Student: The target is a DUF6508 domain-containing protein, and its site combines several helices with neighbouring loops.

Target sequence: MPDATWLEAFEAADALTAEDRDFAWGGGQKTESGAIQMPYPAYSDRVRQLYRSLPGASIDWMKWMRGNPLLSDPSLLTAAPIADAARLATVYTRGERFNDGVFGHALQDGSIDAIVGRLRTWFESER

Starting nanobody: EVQLVESGGGLVQPGGSLTLSCAASGSISLLSSFAWYRQAPGKKRELVAGIYGNGSTYYMDSVKGRFTISRDNAKNSVYLQMNSLRAEDTAVYYCAAFEKTDMDTYVTYWGQGTLVTVSS

In silico complex, binder last:
């Protein structure tokens, strides 16, 4: 992977504000056209950029996540193999496609920050 | 491609019940969420109920407590149980399915609709 791709993820994470992390829900109300969209997470441009820049792992992510302690305690990533950061990122990025709000909640509870922190340590010190 | 086929519509008296069904087929592994919409004559299509991939639900205020959306993943089907029906529930009901291709990008698939008439 080009270094510029990883730097984009780190820059996107560093640029997030408290407002970006406290994403709103849109929809569920009539528009001027009269149509009502299902409630959806209204992620900011910065959150979307971070989402798109995170690594993916080619795994059965739903099987991998079952019973995995990293989902309840992401601080365990500090000592984990770098592949687990990519796997956990995949859970949240692929999970967002199936369950609206999963990525945003992982951003709010510190799980995304733990992933980015582990990736940064690897990028700077271990690769 | 995704195909959605609704069934279960019909004529019912006020206070009655109906169950609508929506069977999904085709490239259904990419679908994340489903919804029921309805469109009454002369009115715009409106969201009635939705169900997310994790099973959480949304209902428009006027149907809360009367309607229940559910899904059966083994049958790739979504249901709308409608109780305590009122004349204002008369509409063509449409099943919608959503494929989320990016964080902020959805493809929506529509069924052809099933008519519900609530009349004395």

With each chain numbered sequentially, not by an antibody scheme, how do the two meet?

Tutor: Every structure and binding effect here is predicted; none of these binders has been made or tested. The binder's CDR2 and nearby framework cover the target loop carrying I36, M38 and P39. CDR1 and CDR2 meet target F98, N99 and D100, while CDR3 reaches target E96, R97 and the helix bearing R48, Y51 and R52.

Student: Binder K100 rests against target E96 and R97 and forms salt bridges with E96 and D100. Binder Y106 hydrogen-bonds to that same aspartate. Does K100→D with Y106→V improve affinity?

Tutor: No, predicted affinity drops sharply, and no reliable pose emerges. Placing a negative charge beside two target acids probably causes repulsion, and valine cannot supply tyrosine's hydrogen bond. Either edit could be responsible.

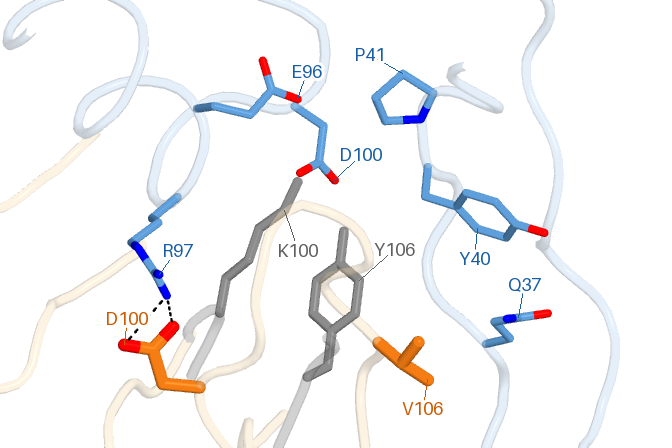
Binder edits K100→D and Y106→V near target E96, R97 and D100, with old side chains gray, new ones orange and target residues blue. Here and below, any dashes link polar atoms that lie close in one sampled model; the text counts only contacts that most of the models share.

Student: Binder D102 forms a salt bridge with target R52. How would you classify D102→L with Y106→R, which again replaces the partner of target D100?

Tutor: Predicted binding is decreased. The candidate's placement is uncertain, so I can't say whether arginine reaches target D100. Leucine cannot pair with target R52, which may contribute.

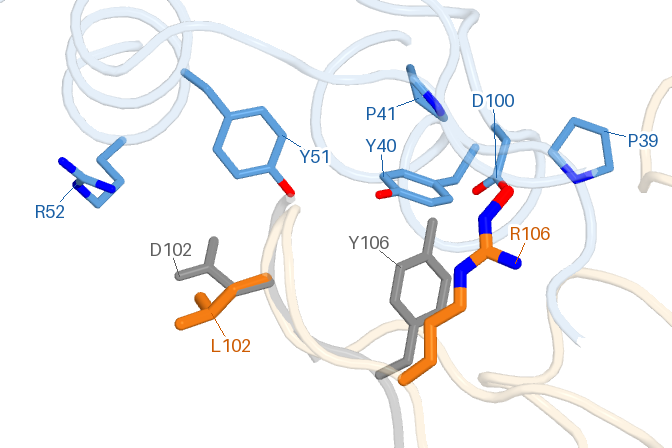
Binder edits D102→L and Y106→R near target Y40, R52 and D100.

Student: In CDR2, Y52 lies against target M38 and D100 and hydrogen-bonds to the P39 backbone. Binder N54 touches target N99 and makes a backbone hydrogen bond to it. Would Y52→F with N54→H be a gain or a loss?

Tutor: A predicted loss, with no dependable pose. Phenylalanine lacks the hydroxyl that can bond to target P39, a plausible cost, though histidine may also fit poorly.

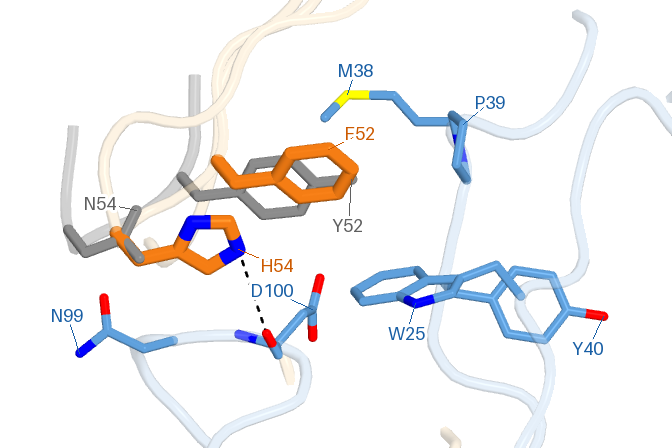
Binder edits Y52→F and N54→H near target M38, P39, N99 and D100.

Student: In CDR3, T101 has no consistent contact, while M103 nestles among target Y43, V47, R48, Y51 and F103. Does T101→P with M103→I improve affinity?

Tutor: Yes, predicted affinity improves, and this candidate becomes the incumbent, the design that further edits build on. Binder I103 sits against target Y43, R48 and Y51, binder P101 grazes target R97, and binder Y106 gains contact with target Y40. Proline may stiffen the loop, and isoleucine offers a less flexible hydrophobic group, but their contributions can't be separated.

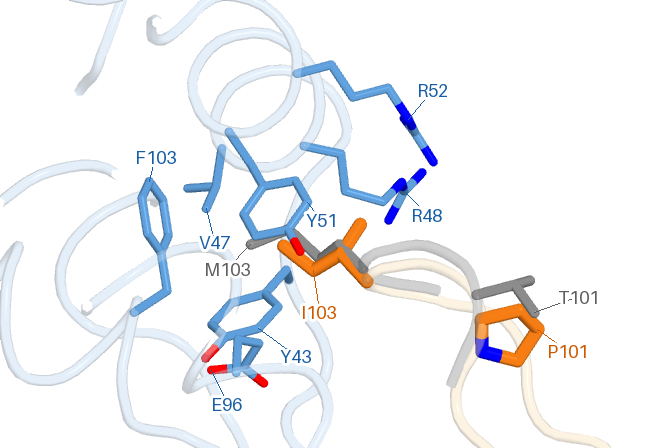
Binder edits T101→P and M103→I near target Y43, V47, R48 and Y51.

Student: CDR1's S32 leans on target F98, and binder N54 keeps its backbone bond to target N99. Classify the effect of S32→G with N54→Y.

Tutor: Modelled binding is decreased. Binder Y54 contacts target N99 and D100 and bonds to the D100 backbone, but binder G32 hardly reaches target F98. Losing serine's contact, or loosening CDR1 with glycine, may outweigh whatever tyrosine adds.

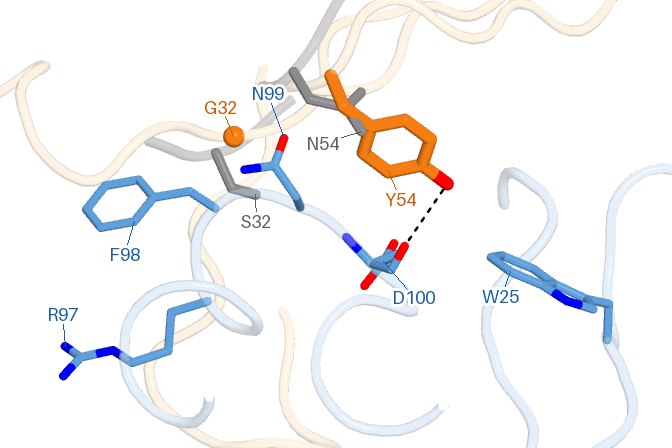
Binder edits S32→G and N54→Y near target F98, N99 and D100.

Student: CDR1's F34 only brushes target M38, while binder I103 rests on target Y43, R48 and Y51. Is F34→Y with I103→T a gain or a loss?

Tutor: A large predicted loss. Both new residues keep the same partners, so the contacts don't explain it. Perhaps polar threonine suits that aromatic patch poorly, or the added hydroxyl at 34 disturbs the binder's own packing.

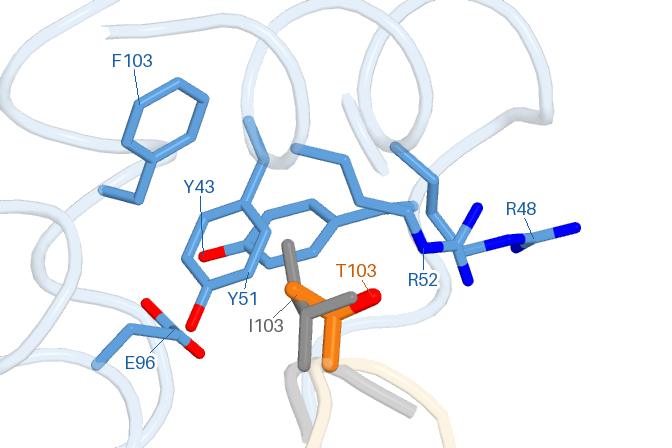
Binder edit I103→T near target Y43, R48 and Y51.

Student: G50 in CDR2 makes only glancing contact with target M38. Does G50→Y improve affinity?

Tutor: No, computed affinity falls steeply, and the candidate has no convincing pose. Glycine probably leaves room for the target loop around M38, space that a large ring would crowd.

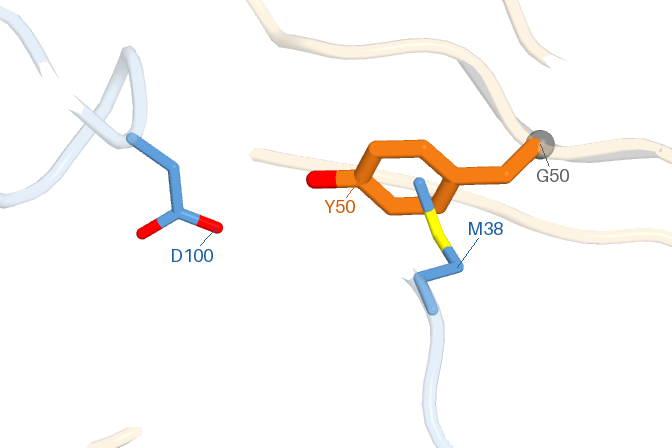
Binder edit G50→Y, laid onto the earlier design's pose, near target M38 and D100.

Student: CDR1's L31 just reaches target F98, and binder N54 bonds through its backbone to target N99. How do you classify L31→I with N54→Y?

Tutor: Predicted binding is increased, and both edits join the incumbent. Binder I31 still only grazes target F98. Binder Y54 keeps the backbone bond and lies against target F98, N99 and V102. Binder G53 gains a backbone bond to target N99, while binder Y106 loses contact with target Y40. The ring plausibly helps by covering hydrophobic surface. Yet the same tyrosine sits differently in the losing S32→G candidate, so any benefit seems to depend on its surroundings.

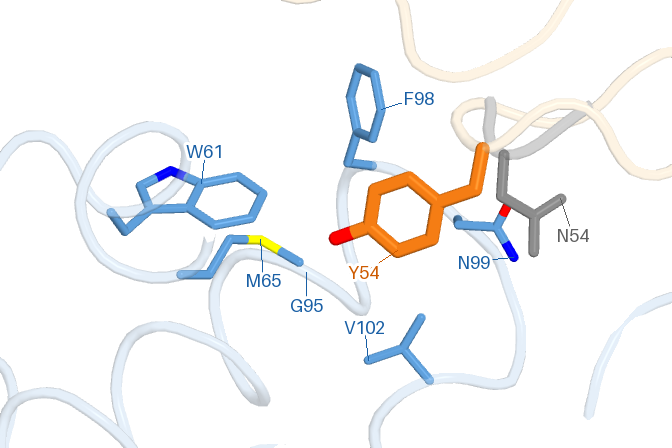
Binder edit N54→Y near target W61, F98, N99 and V102.

Student: CDR3's D104 rests on target R48 and forms salt bridges with R48 and R52, and binder G50 skims target M38. Would G50→I with D104→E be a gain or a loss?

Tutor: A large computed loss, without a trustworthy pose. Glutamate keeps the charge, though its extra length could misalign the bridges. Crowding at 50 is my stronger suspicion, since tyrosine alone there also fares badly.

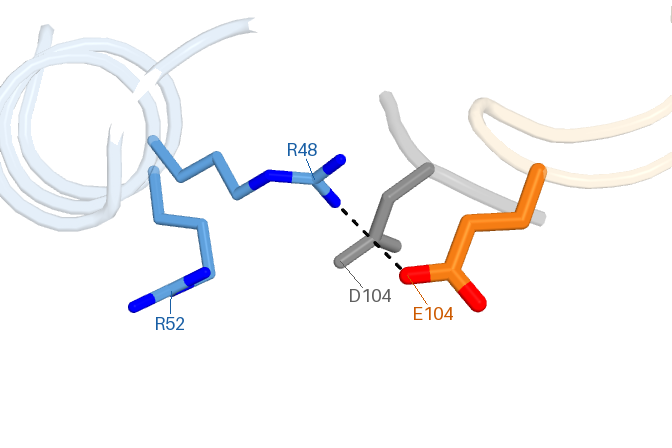
Binder edit D104→E near target R48 and R52.

Student: CDR2's Y58 lies on target G28 and P39 and bonds to the Q29 backbone, while binder D102 pairs with target R52. Does Y58→H with D102→S improve affinity?

Tutor: No, expected affinity drops sharply. Binder H58 retains only target P39, and S102 has no consistent partner. Target F98 also loses its backbone bond with binder G53 and its contact with binder Y54. Weakening two separate anchors may unsettle the interface between them.

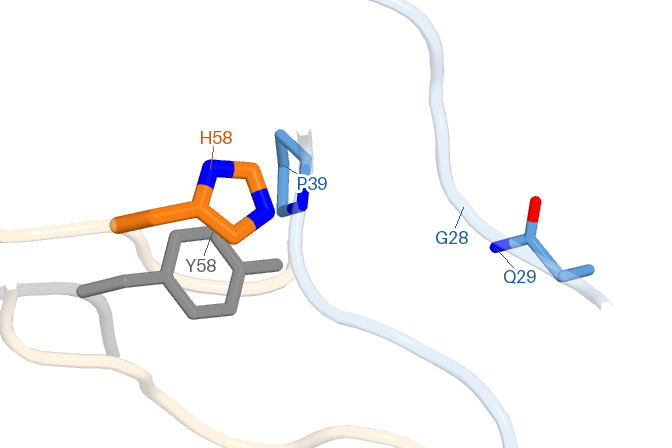
Binder edit Y58→H near target G28, Q29 and P39.

Student: Binder I31 lightly touches target F98, as CDR2's I51 does target M38. Classify I31→D with I51→V.

Tutor: Predicted binding is greatly decreased. Binder V51 still grazes target M38, but CDR1 gains contacts: D31 bonds through its backbone to target N99, S29 meets target F98, and S33 bonds to both. Meanwhile binder G53 loses its backbone bond to target F98, and binder Y54 loses its F98 contact and N99 bond. The new CDR1 contacts seem to displace more valuable ones in CDR2.

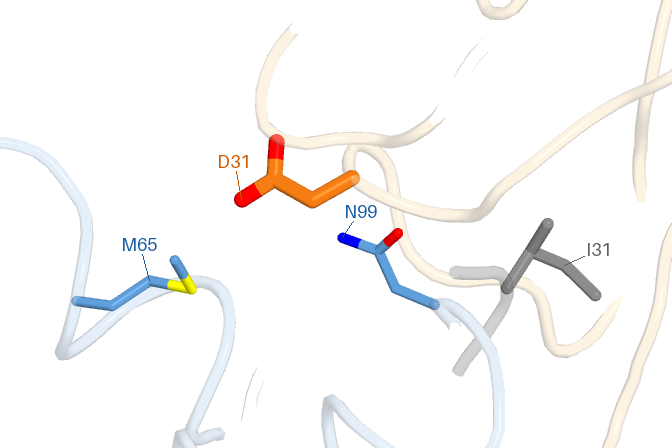
Binder edit I31→D near target M65 and N99, with the old binder laid onto the new pose.

Student: Binder Y52 still lies against target M38 and D100 and bonds to the P39 backbone. Is Y52→E a gain or a loss?

Tutor: A large predicted loss, with the pose left uncertain. Glutamate gives up the ring and would bring negative charge near target D100, both likely costs.

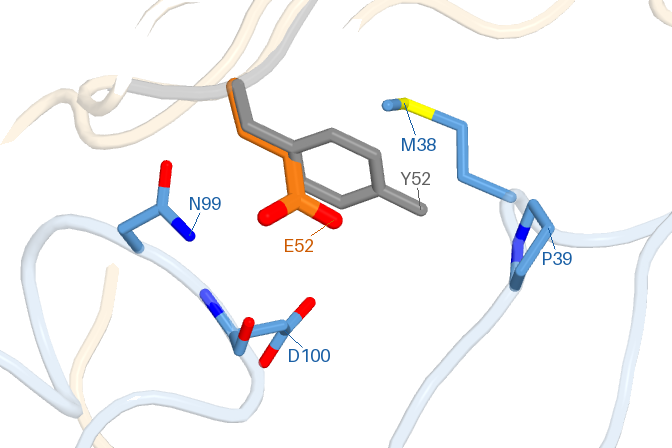
Binder edit Y52→E, laid onto the earlier design's pose, near target M38, P39 and D100.

Student: Binder Y54 covers target F98, N99 and V102, with a backbone bond to N99. Does Y54→F improve affinity?

Tutor: Yes, modelled affinity improves, making this candidate the incumbent. Binder F54 keeps those contacts and adds target W61. Only the hydroxyl is removed, which suggests that this largely hydrophobic patch prefers a wholly nonpolar ring.

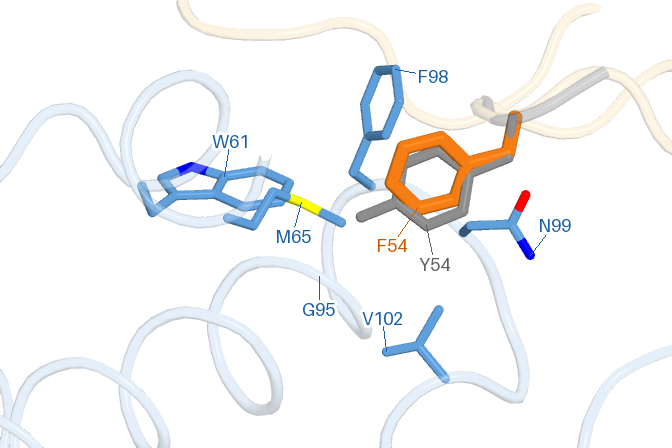
Binder edit Y54→F near target W61, F98, N99 and V102.

Student: Binder D102 has its salt bridge to target R52. How do you classify D102→K?

Tutor: Computed binding is greatly decreased. Lysine finds no steady partner. Elsewhere, binder S33 loses contact with target M38, binder L47 with target I36, and binder G53 loses its bond to target N99. Repulsion from target R52 may shift the whole binder. The losing candidates with leucine or serine here also fit a preference for an acid.

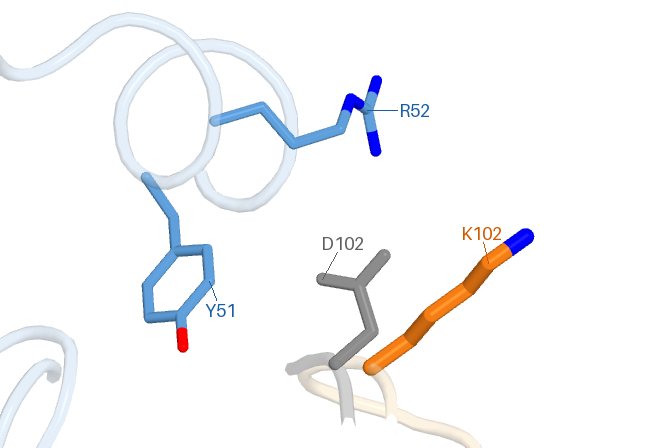
Binder edit D102→K near target Y51 and R52.

Student: Binder P101 now makes a backbone hydrogen bond to target R97. Would P101→V be a gain or a loss?

Tutor: Neither one. Predicted binding is about the same, so the incumbent keeps proline. Valine only brushes target R97, suggesting that neither the bond nor proline's ring is essential.

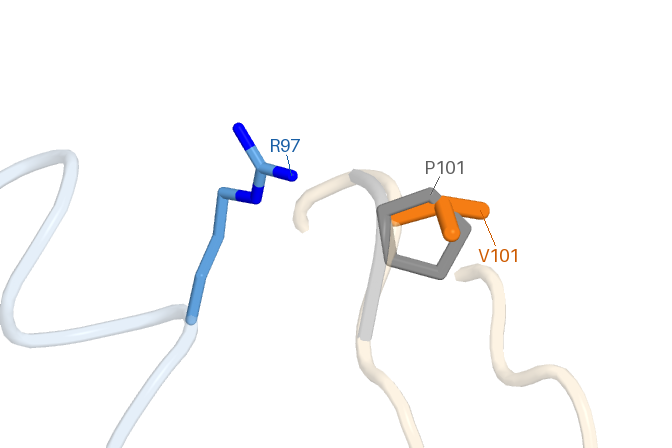
Binder edit P101→V near target R97.

Student: Binder D104 pairs with target R48 and R52, and binder Y106 touches and hydrogen-bonds to target D100. Does D104→F with Y106→T improve affinity?

Tutor: No, predicted affinity falls steeply, and no pose is reliable. Phenylalanine cannot form salt bridges, and threonine is probably too short to reach target D100. How the cost divides between them is unknown.

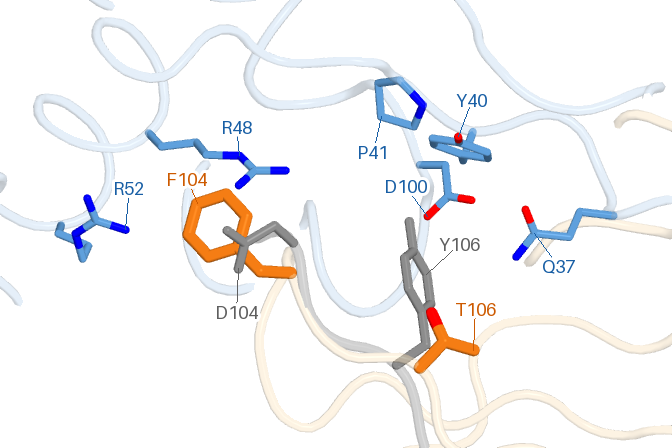
Binder edits D104→F and Y106→T near target R48, R52 and D100.

Student: Which design comes out best overall?

Tutor: The incumbent with L31→I, N54→F, T101→P and M103→I. It is predicted to bind far better than the starting nanobody, and its interface is modelled with confidence.

Final sequence: EVQLVESGGGLVQPGGSLTLSCAASGSISLISSFAWYRQAPGKKRELVAGIYGFGSTYYMDSVKGRFTISRDNAKNSVYLQMNSLRAEDTAVYYCAAFEKPDIDTYVTYWGQGTLVTVSS

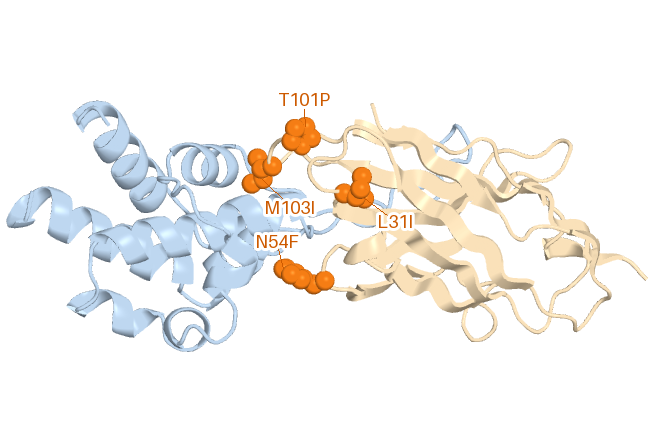
The whole final complex, with the target pale blue, the binder pale orange and side chains that differ from the start as orange spheres.

Student: So what does this target want from a binder?

Tutor: The predictions favor hydrophobic contacts flanked by matched charges. At binder 54 they favor a nonpolar ring against target W61, F98 and V102, and at binder 103 a hydrophobic side chain such as isoleucine against target Y43, R48 and Y51. Aspartates at binder 102 and 104 face target R52 and R48, while binder K100 meets target E96 and D100. Tyrosines at binder 52, 58 and 106 combine packing with hydrogen bonds, and binder 101 accepts proline or valine. Support for 58, 100, 103, 104 and 106 comes from paired edits, so it is less certain.

The predictions disfavor bulk at binder 50 beside target M38, an acid at binder 52, reversed charges at the salt bridges, and CDR1 contacts gained at the expense of CDR2's hold on target F98 and N99.